Side-chain replacements in a minibinder against a HocA family protein

A phenylalanine on a surface loop was the most distinctive residue of this site on the target, an Immunity 26/phosphotriesterase HocA family protein. Facing it was a helical minibinder of 67 residues. All the structures and effects described here came from computation, and none was measured in an experiment.

The target sequence was: MPLQRMKGQRRQHEVGDVFALQLDDSSYRFGRIVKIGESGPQGRFPGGILAYIYDVSSSAPEPDLTSLMPDRLLLPPFFTMNWVWQKGYFRTVAHEELEASHLLKQHCFYDASTEGYVDENDNIIPERVEPCGWFALTNFEHFQHELDEALAGRPVHGAYARNSSEPPGAS

The starting binder was: MLSEETVRKYFYFAFFHGFTKEDVEKGLAMVAEKEGLKKLQEMTEEELEDLFVKYADDEEFVAKVRQ

Computed backbone of the complex, before any changes:
């Protein structure tokens, strides 16, 4: 089911921002910004916004912040861009100062260019750690597909290398 | 001047989610042909990232990559 568009936001994002997604008139899910990358001479590759989406529902765009914990992720961590807020698919509704309890102990992303794994700062990880996301920006079409699969209760297998074989055959 | 490896890394980051490695390589070849590989290598990392995000958000381009 396509996400509904809420009123767009043009804002300076902050680590710890909590945002809503609207599935229908009375059904919301929530996410949290956990890292903001900056491109350029002083920036940190990768750019973009690293976010979590939680398997926590509400009939209103007001979250129970205490339920937004890393053991309740609906999707693997993913990188996104400001556009999603500007289009109104995400809308920041709260803010919490980010604390260690909000975070997975180890982020892991599949880097298709090296066919290996890295953390959110492009540091090599010796082996895959679940949940494993993509070391890539998530275009909206793919995000919508992954969200629909997760909401239907189908396994979301995370990142895989299509040319090398394993999804969905490995899961 | 950026290496070809660095250009590839930025393209994969902007583009790979939801694509096969074969699709991403096809997309990179198409962008390099249109823009010129030397031109890409002369960009700043910020300019390169912005350009590749534009291609990744271009529905017509994405559809051609998946053909």
């Amino acid at each position: 089911m396509p996400l509904q568009r809420m009123k767009g936001q043009r804002r300076q994002h902050e680590v710890g921002d909590v945002f809503a997604l609207q599935l229908d008139d009375s059904s919301y899910r929530f996410g949290r910004i956990v890292k903001i990358g900056e491109s350029g001479p002083q920036g940190r590759f990768p750019g973009g916004i690293l976010a979590y989406i939680y398997d926590v529902s509400s009939s209103a765009p007001e979250p129970d912040l205490t339920s937004l914990m890393p053991d309740r992720l609906l999707l693997p961590p993913f990188f996104t861009m400001n556009w999603v807020w500007q289009k109104g698919y995400f809308r920041t509704v709260a803010h919490e100062e980010l604390e260690a309890s909000h975070l997975l102990k180890q982020h892991c992303f599949y880097d298709a260019s090296t066919e290996g794994y890295v953390d959110e700062n492009d540091n090599i990880i010796p082996e895959r750690v679940e949940p494993c996301g993509w070391f890539a920006l998530t275009n909206f079409e793919h995000f919508q597909h992954e969200l629909d699969e997760a909401l239907a209760g189908r396994p979301v297998h995370g990142a895989y290398a299509r040319n090398s074989s394993e999804p969905p055959g490995a899961s | 001047m950026l290496s070809e490896e660095t250009v590839r890394k930025y393209f994969y980051f902007a583009f790979f989610h939801g694509f096969t490695k074969e699709d991403v390589e096809k997309g990179l070849a198409m962008v390099a042909e249109k823009e010129g590989l030397k031109k890409l290598q002369e960009m700043t990392e910020e300019e390169l990232e912005d350009l590749f995000v534009k291609y990744a958000d271009d529905e017509e381009f994405v559809a051609k990559v998946r053909q």

That phenylalanine was target F45, and binder K9, Y10 and F13 gathered around it from helix 1. Binder Y12 lay against target A112 and S113, while binder F16 and H17, in the following loop, met target W134. Helices 2 and 4 added polar contacts. Each candidate was compared with the reference, meaning the best design up to that point.

K21D, in binder helix 2, was expected to be a much weaker binder than the start. The lysine had formed a salt bridge with target E115, and with aspartate the binder could not be placed reliably. Putting one carboxylate near another probably turned attraction into repulsion.

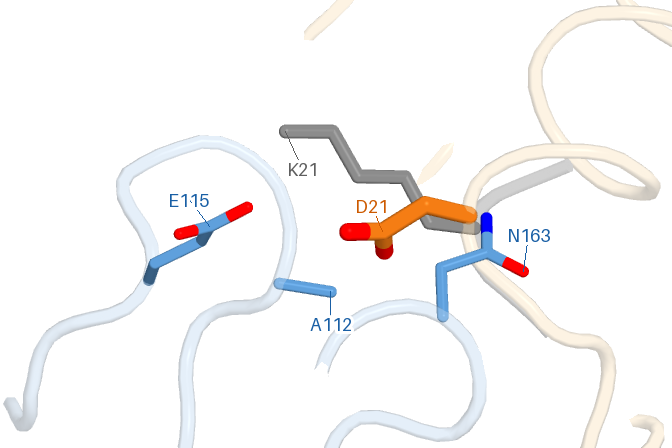
K21D is laid onto the earlier pose, with the old side chain gray, the new one orange, and target A112, E115 and N163 blue. The close-ups each come from a single predicted structure, whose polar contacts are dashed; some don't hold up in repeat predictions, and the text doesn't count them.

F13L + F16L greatly reduced predicted binding. Binder F13 had nestled among target F45, P46, F79, F135, A136 and L137, with a backbone hydrogen bond to L137, and binder F16 had covered target A112 and W134. No dependable complex emerged. Leucine is hydrophobic but lacks a broad, flat ring, so poorer filling was plausible, although neither replacement could be blamed alone.

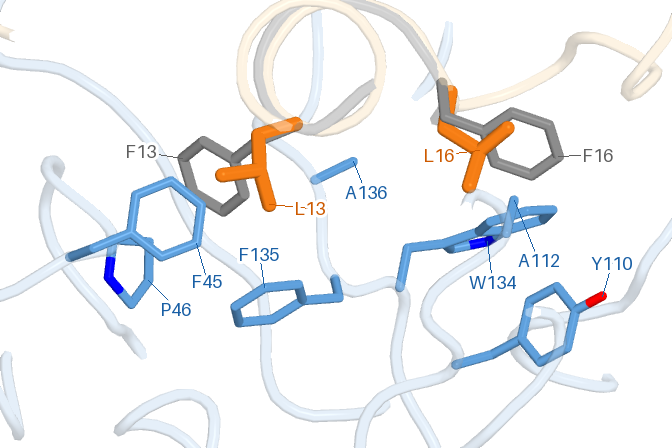
F13L + F16L is laid onto the earlier pose beside target F45, A112, W134 and F135.

F13V + F16Y was predicted to be very harmful, and it too left the binding arrangement uncertain. Valine is short and favors helices poorly, while tyrosine keeps the ring and adds a hydroxyl. Both pairs had removed the ring from binder position 13, which suggested that it mattered without isolating its effect.

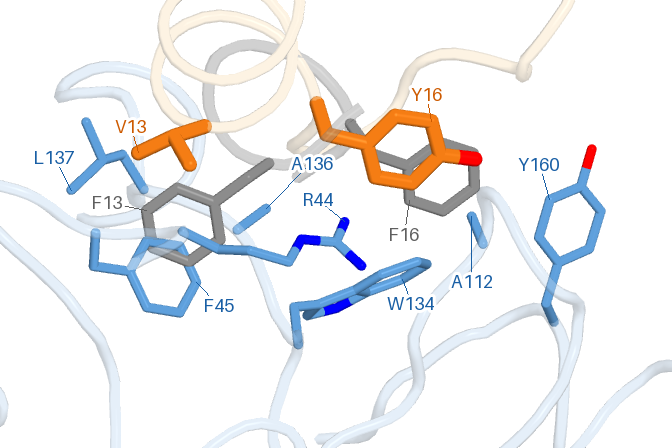
F13V + F16Y is shown with target F45, A112, W134 and L137.

E49A, in binder helix 4, was expected to enhance affinity. The glutamate had hydrogen-bonded to target S39 and the backbone of G47, whereas alanine rested on target F45. The binder shifted, bringing its A14 onto that ring and drawing its K9 away. A small nonpolar group apparently suited this aromatic neighborhood better than a charge, which is costly to strip of water. This candidate became the reference.

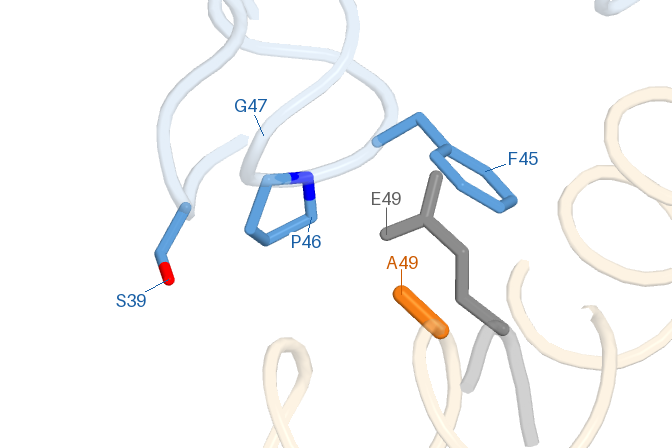
E49A is shown with target S39, F45, P46 and G47.

With Y10N, in helix 1, predicted binding was reduced. The tyrosine had lain across target F45 and P46 and hydrogen-bonded to the F45 backbone, but asparagine made no lasting contact. Binder V53 also left target F45, and binder E45 lost its hold on target S39 and G40. The short amide probably could not span the gap that the ring had filled.

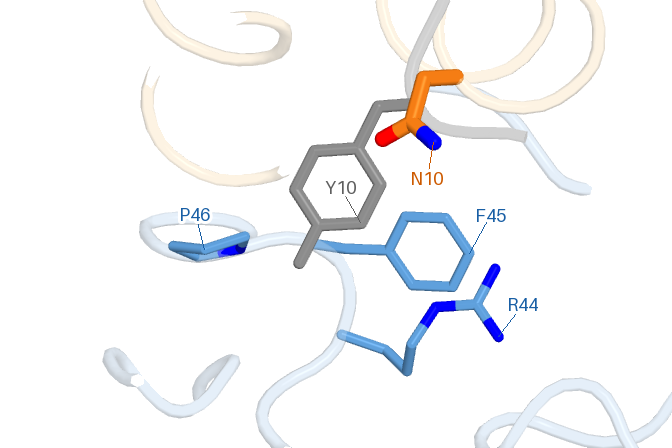
Y10N is shown with target R44, F45 and P46.

F19K, in the loop after helix 1, was predicted to be helpful. The phenylalanine had no consistent partner on the target, and lysine only grazed target N139 and N163. Elsewhere, binder R8 settled against target S113, and binder F16 moved from target N139 to A112 and W134. A flexible, charged residue may have suited this edge position, though its own contacts explained little. F19K joined E49A in the reference.

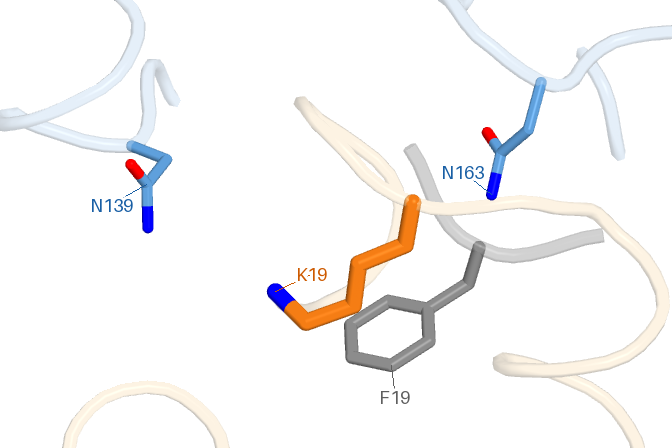
F19K is shown with target N139 and N163.

R8L, in helix 1, was expected to reduce affinity. The arginine had leaned on target S113 and hydrogen-bonded to its backbone. Leucine, shorter and without a side-chain donor, made no stable contact. Binder K9 also lost a salt bridge to target D111, so the cost seemed to lie in loosening this polar patch.

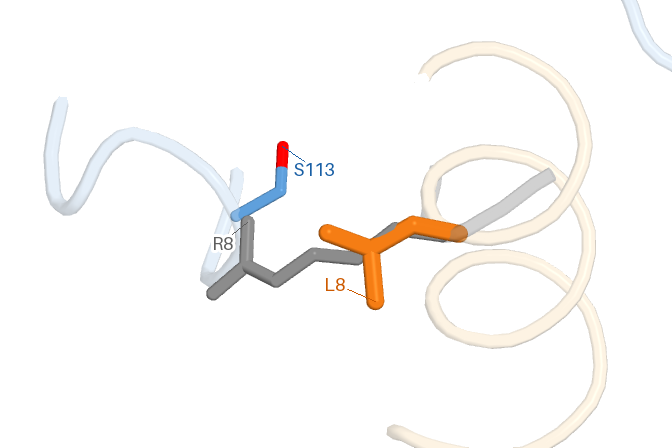
R8L is shown beside target S113.

The Y10V candidate was expected to be a far weaker binder. Valine still touched target F45, but it gave up the tyrosine's contact with target P46 and its hydrogen bond, which in this reference went to the backbone of target R44. Binder A14 lost target F45 as well. Taken with Y10N, this suggested that neither polarity nor hydrophobicity was enough without the tyrosine's reach.

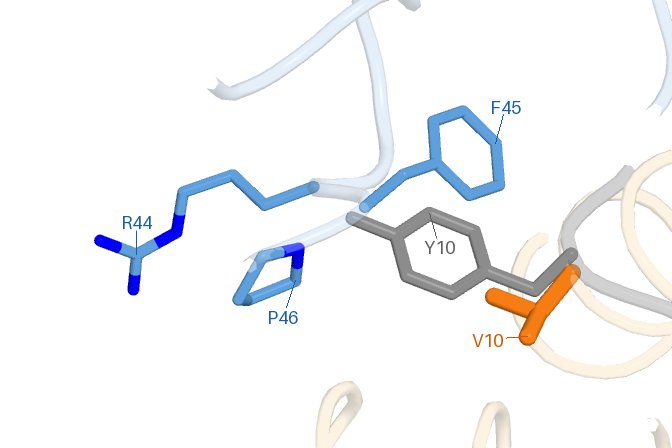
Y10V is shown with target R44, F45 and P46.

F16E + V53G, in the loop and helix 4, was predicted to be harmful. Glutamate kept the ring's contacts with target A112 and W134 and added A136. Binder V53 had rested on target F45 and M81, whereas glycine hardly reached the surface. Lost packing, a less stable helix or a charge beside nonpolar residues could each have contributed.

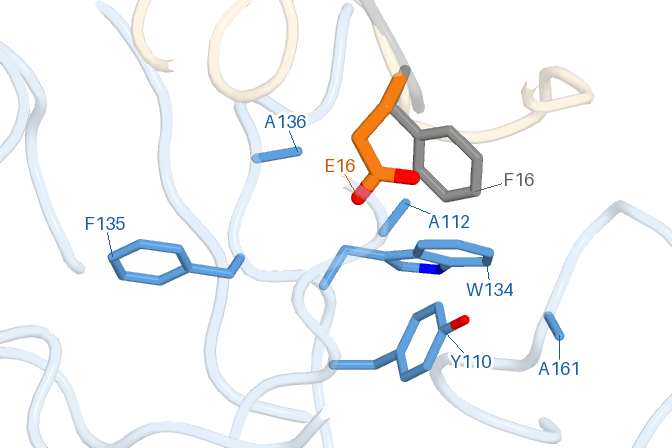
F16E, from the pair F16E + V53G, is shown with target A112, W134 and A136.

For Y12N + E45Q, in helices 1 and 4, predicted binding was sharply reduced. Asparagine hydrogen-bonded to target D111 and the S113 backbone but gave up the tyrosine's packing against target A112. Binder E45 had bonded to the backbone of target G40 and touched target P46, and glutamine only skimmed them. The binder shifted, and the new hydrogen bonds apparently did not repay the combined losses.

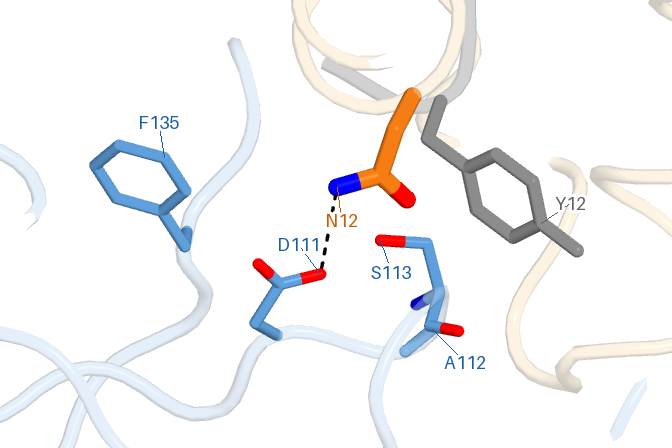
Y12N, from the pair Y12N + E45Q, is shown with target D111, A112, S113 and F135.

K19L was expected to give a weaker binder. Leucine merely brushed target R162, much as lysine had brushed N139 and N163, but nearby binder H17 lost its packing and hydrogen bond with target N139. Lysine had now outranked both phenylalanine and leucine, hinting at an indirect preference for a polar residue in this loop.

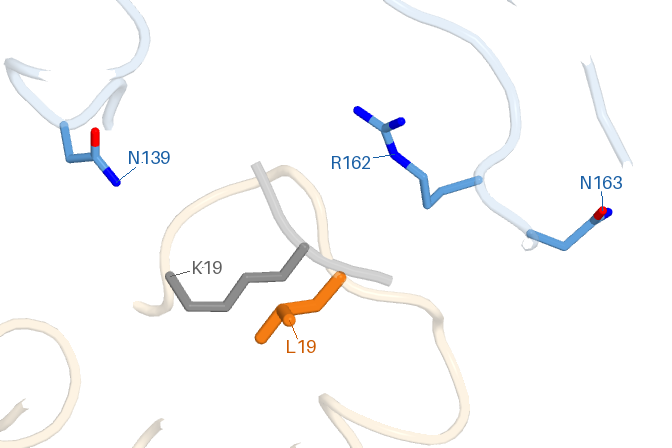
K19L is shown with target N139, R162 and N163.

V53F, in helix 4, was expected to reduce affinity substantially. Valine had touched target F45 and M81, while the larger ring kept M81 and reached W83 and L137 at the expense of F45. Binder R8 also lost its packing against target S113. The extra bulk may have fitted poorly where a compact side chain had sat directly against the target's ring.

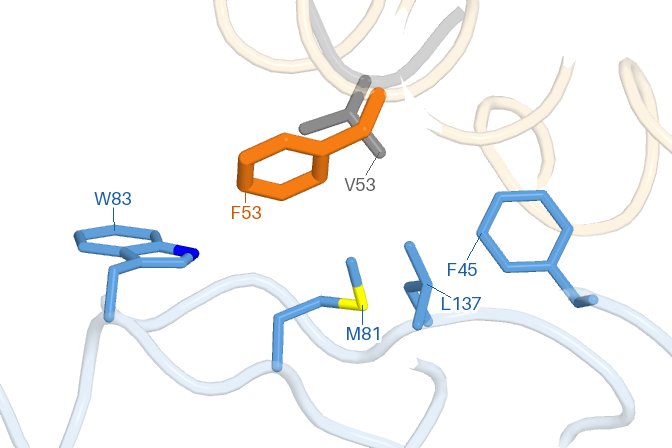
V53F is shown with target F45, M81, W83 and L137.

K9Y, in helix 1, was predicted to be strongly harmful. The lysine had formed salt bridges with target D111 and D122, and tyrosine offered a hydrogen bond to the backbone of target G43 instead. Neighboring binder R8 also let go of target S113. A neutral ring presumably could not stand in for a positive charge beside these aspartates.

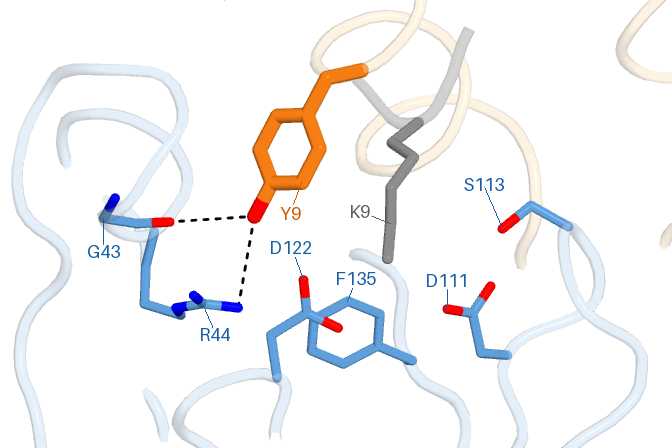
K9Y is shown with target G43, D111, S113 and D122.

With Y12F + F16A, predicted binding was improved. Phenylalanine kept the tyrosine's contacts with target A112 and S113, while alanine made only glancing contact with target A112, W134 and A136. The binder shifted so that its H17 hydrogen-bonded to target T138 and its K21 to the backbone of target S113, although binder R8 lost that serine and binder K9 lost target D111. Trimming the side chains may have allowed a better seating, but neither replacement was tested alone. Both were carried into the reference.

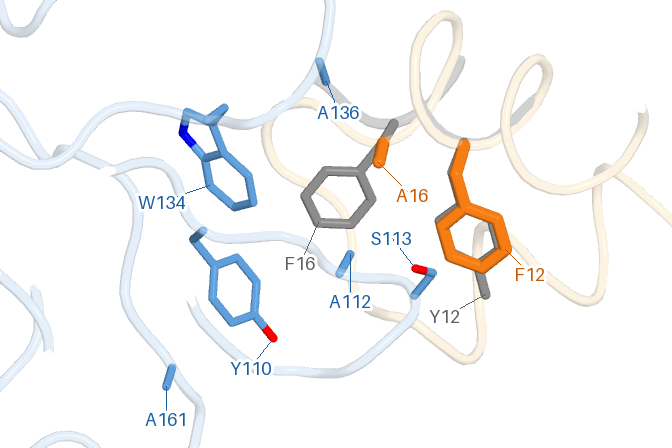
Y12F + F16A is shown with target A112, S113, W134 and A136.

H17F, in the binder loop, was expected to reduce affinity severely. The histidine had sat against target W134, T138 and H142 and hydrogen-bonded to T138 and E146. With phenylalanine, no trustworthy placement was found. Its ring has no nitrogens to donate or accept hydrogen bonds, which probably made it unfit for this partly polar niche.

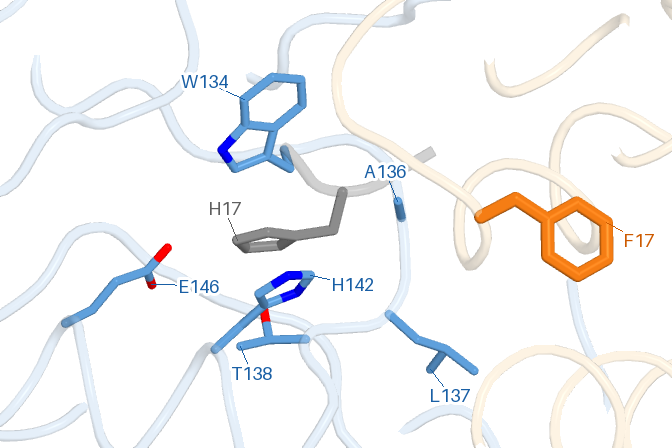
H17F is laid onto the earlier pose beside target W134, T138, H142 and E146.

E59V, in binder helix 5, left predicted binding essentially unchanged. The glutamate had been near the like-charged target E141, and valine made no persistent contact. Any repulsion was probably mild, perhaps because water screened it, and the reference kept E59.

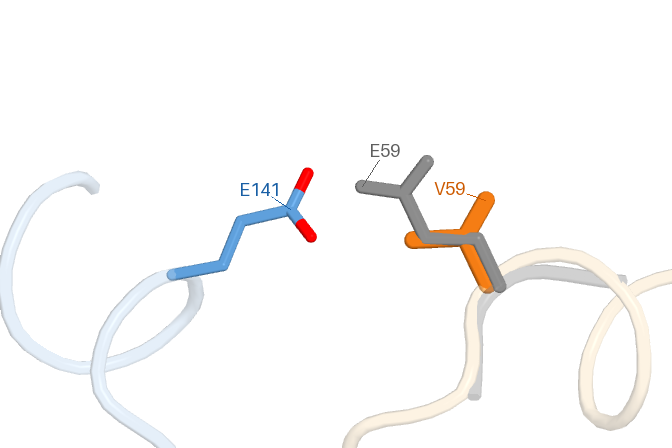
E59V is shown beside target E141.

The K21I candidate was expected to be a much weaker binder. In this reference, the lysine had lain along target S113 and E115 and hydrogen-bonded to the S113 backbone. Isoleucine held on to neither, and the binder moved. Together with K21D, this pointed to a need for a long side chain with a positive, hydrogen-bonding tip.

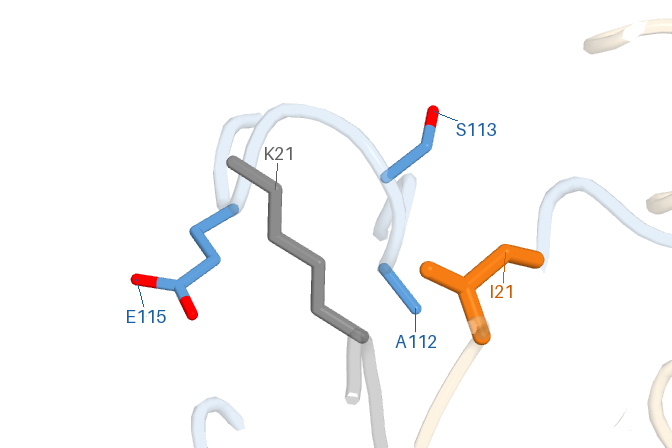
K21I is shown with target A112, S113 and E115.

The best design overall carried Y12F + F16A + F19K + E49A. Its interface was modelled with confidence, and it was expected to be a far stronger binder than the start.

Its sequence was: MLSEETVRKYFFFAFAHGKTKEDVEKGLAMVAEKEGLKKLQEMTEEELADLFVKYADDEEFVAKVRQ

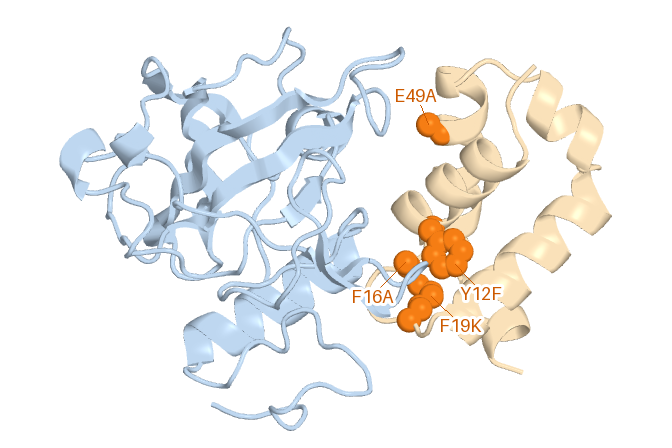
The whole final complex is shown with the target pale blue, the binder pale orange, and the side chains that differ from the start as orange spheres.

Across the series, the predictions favored a nonpolar cluster around target F45, made of the aromatic binder residues Y10 and F13 and the compact A14, A49 and V53. Beside it, they favored a ring at binder position 12 against target A112 and S113, and a histidine at binder position 17 bonding to target T138 and E146. Lysine suited binder position 21, near target S113 and E115, and also the peripheral position 19. Binder R8 and K9 were preferred where tested, although neither held a steady contact in the final complex, and position 16 could be as small as alanine when paired with F12.

The predictions argued against shortening binder Y10, putting glutamate at position 49 or a bulky ring at 53, and trading the polar groups of K9, H17 or K21 for largely hydrophobic ones. A negative charge at 21 was also disfavored, as was removing the rings at 12 and 13, though the evidence on those rings came only from paired replacements.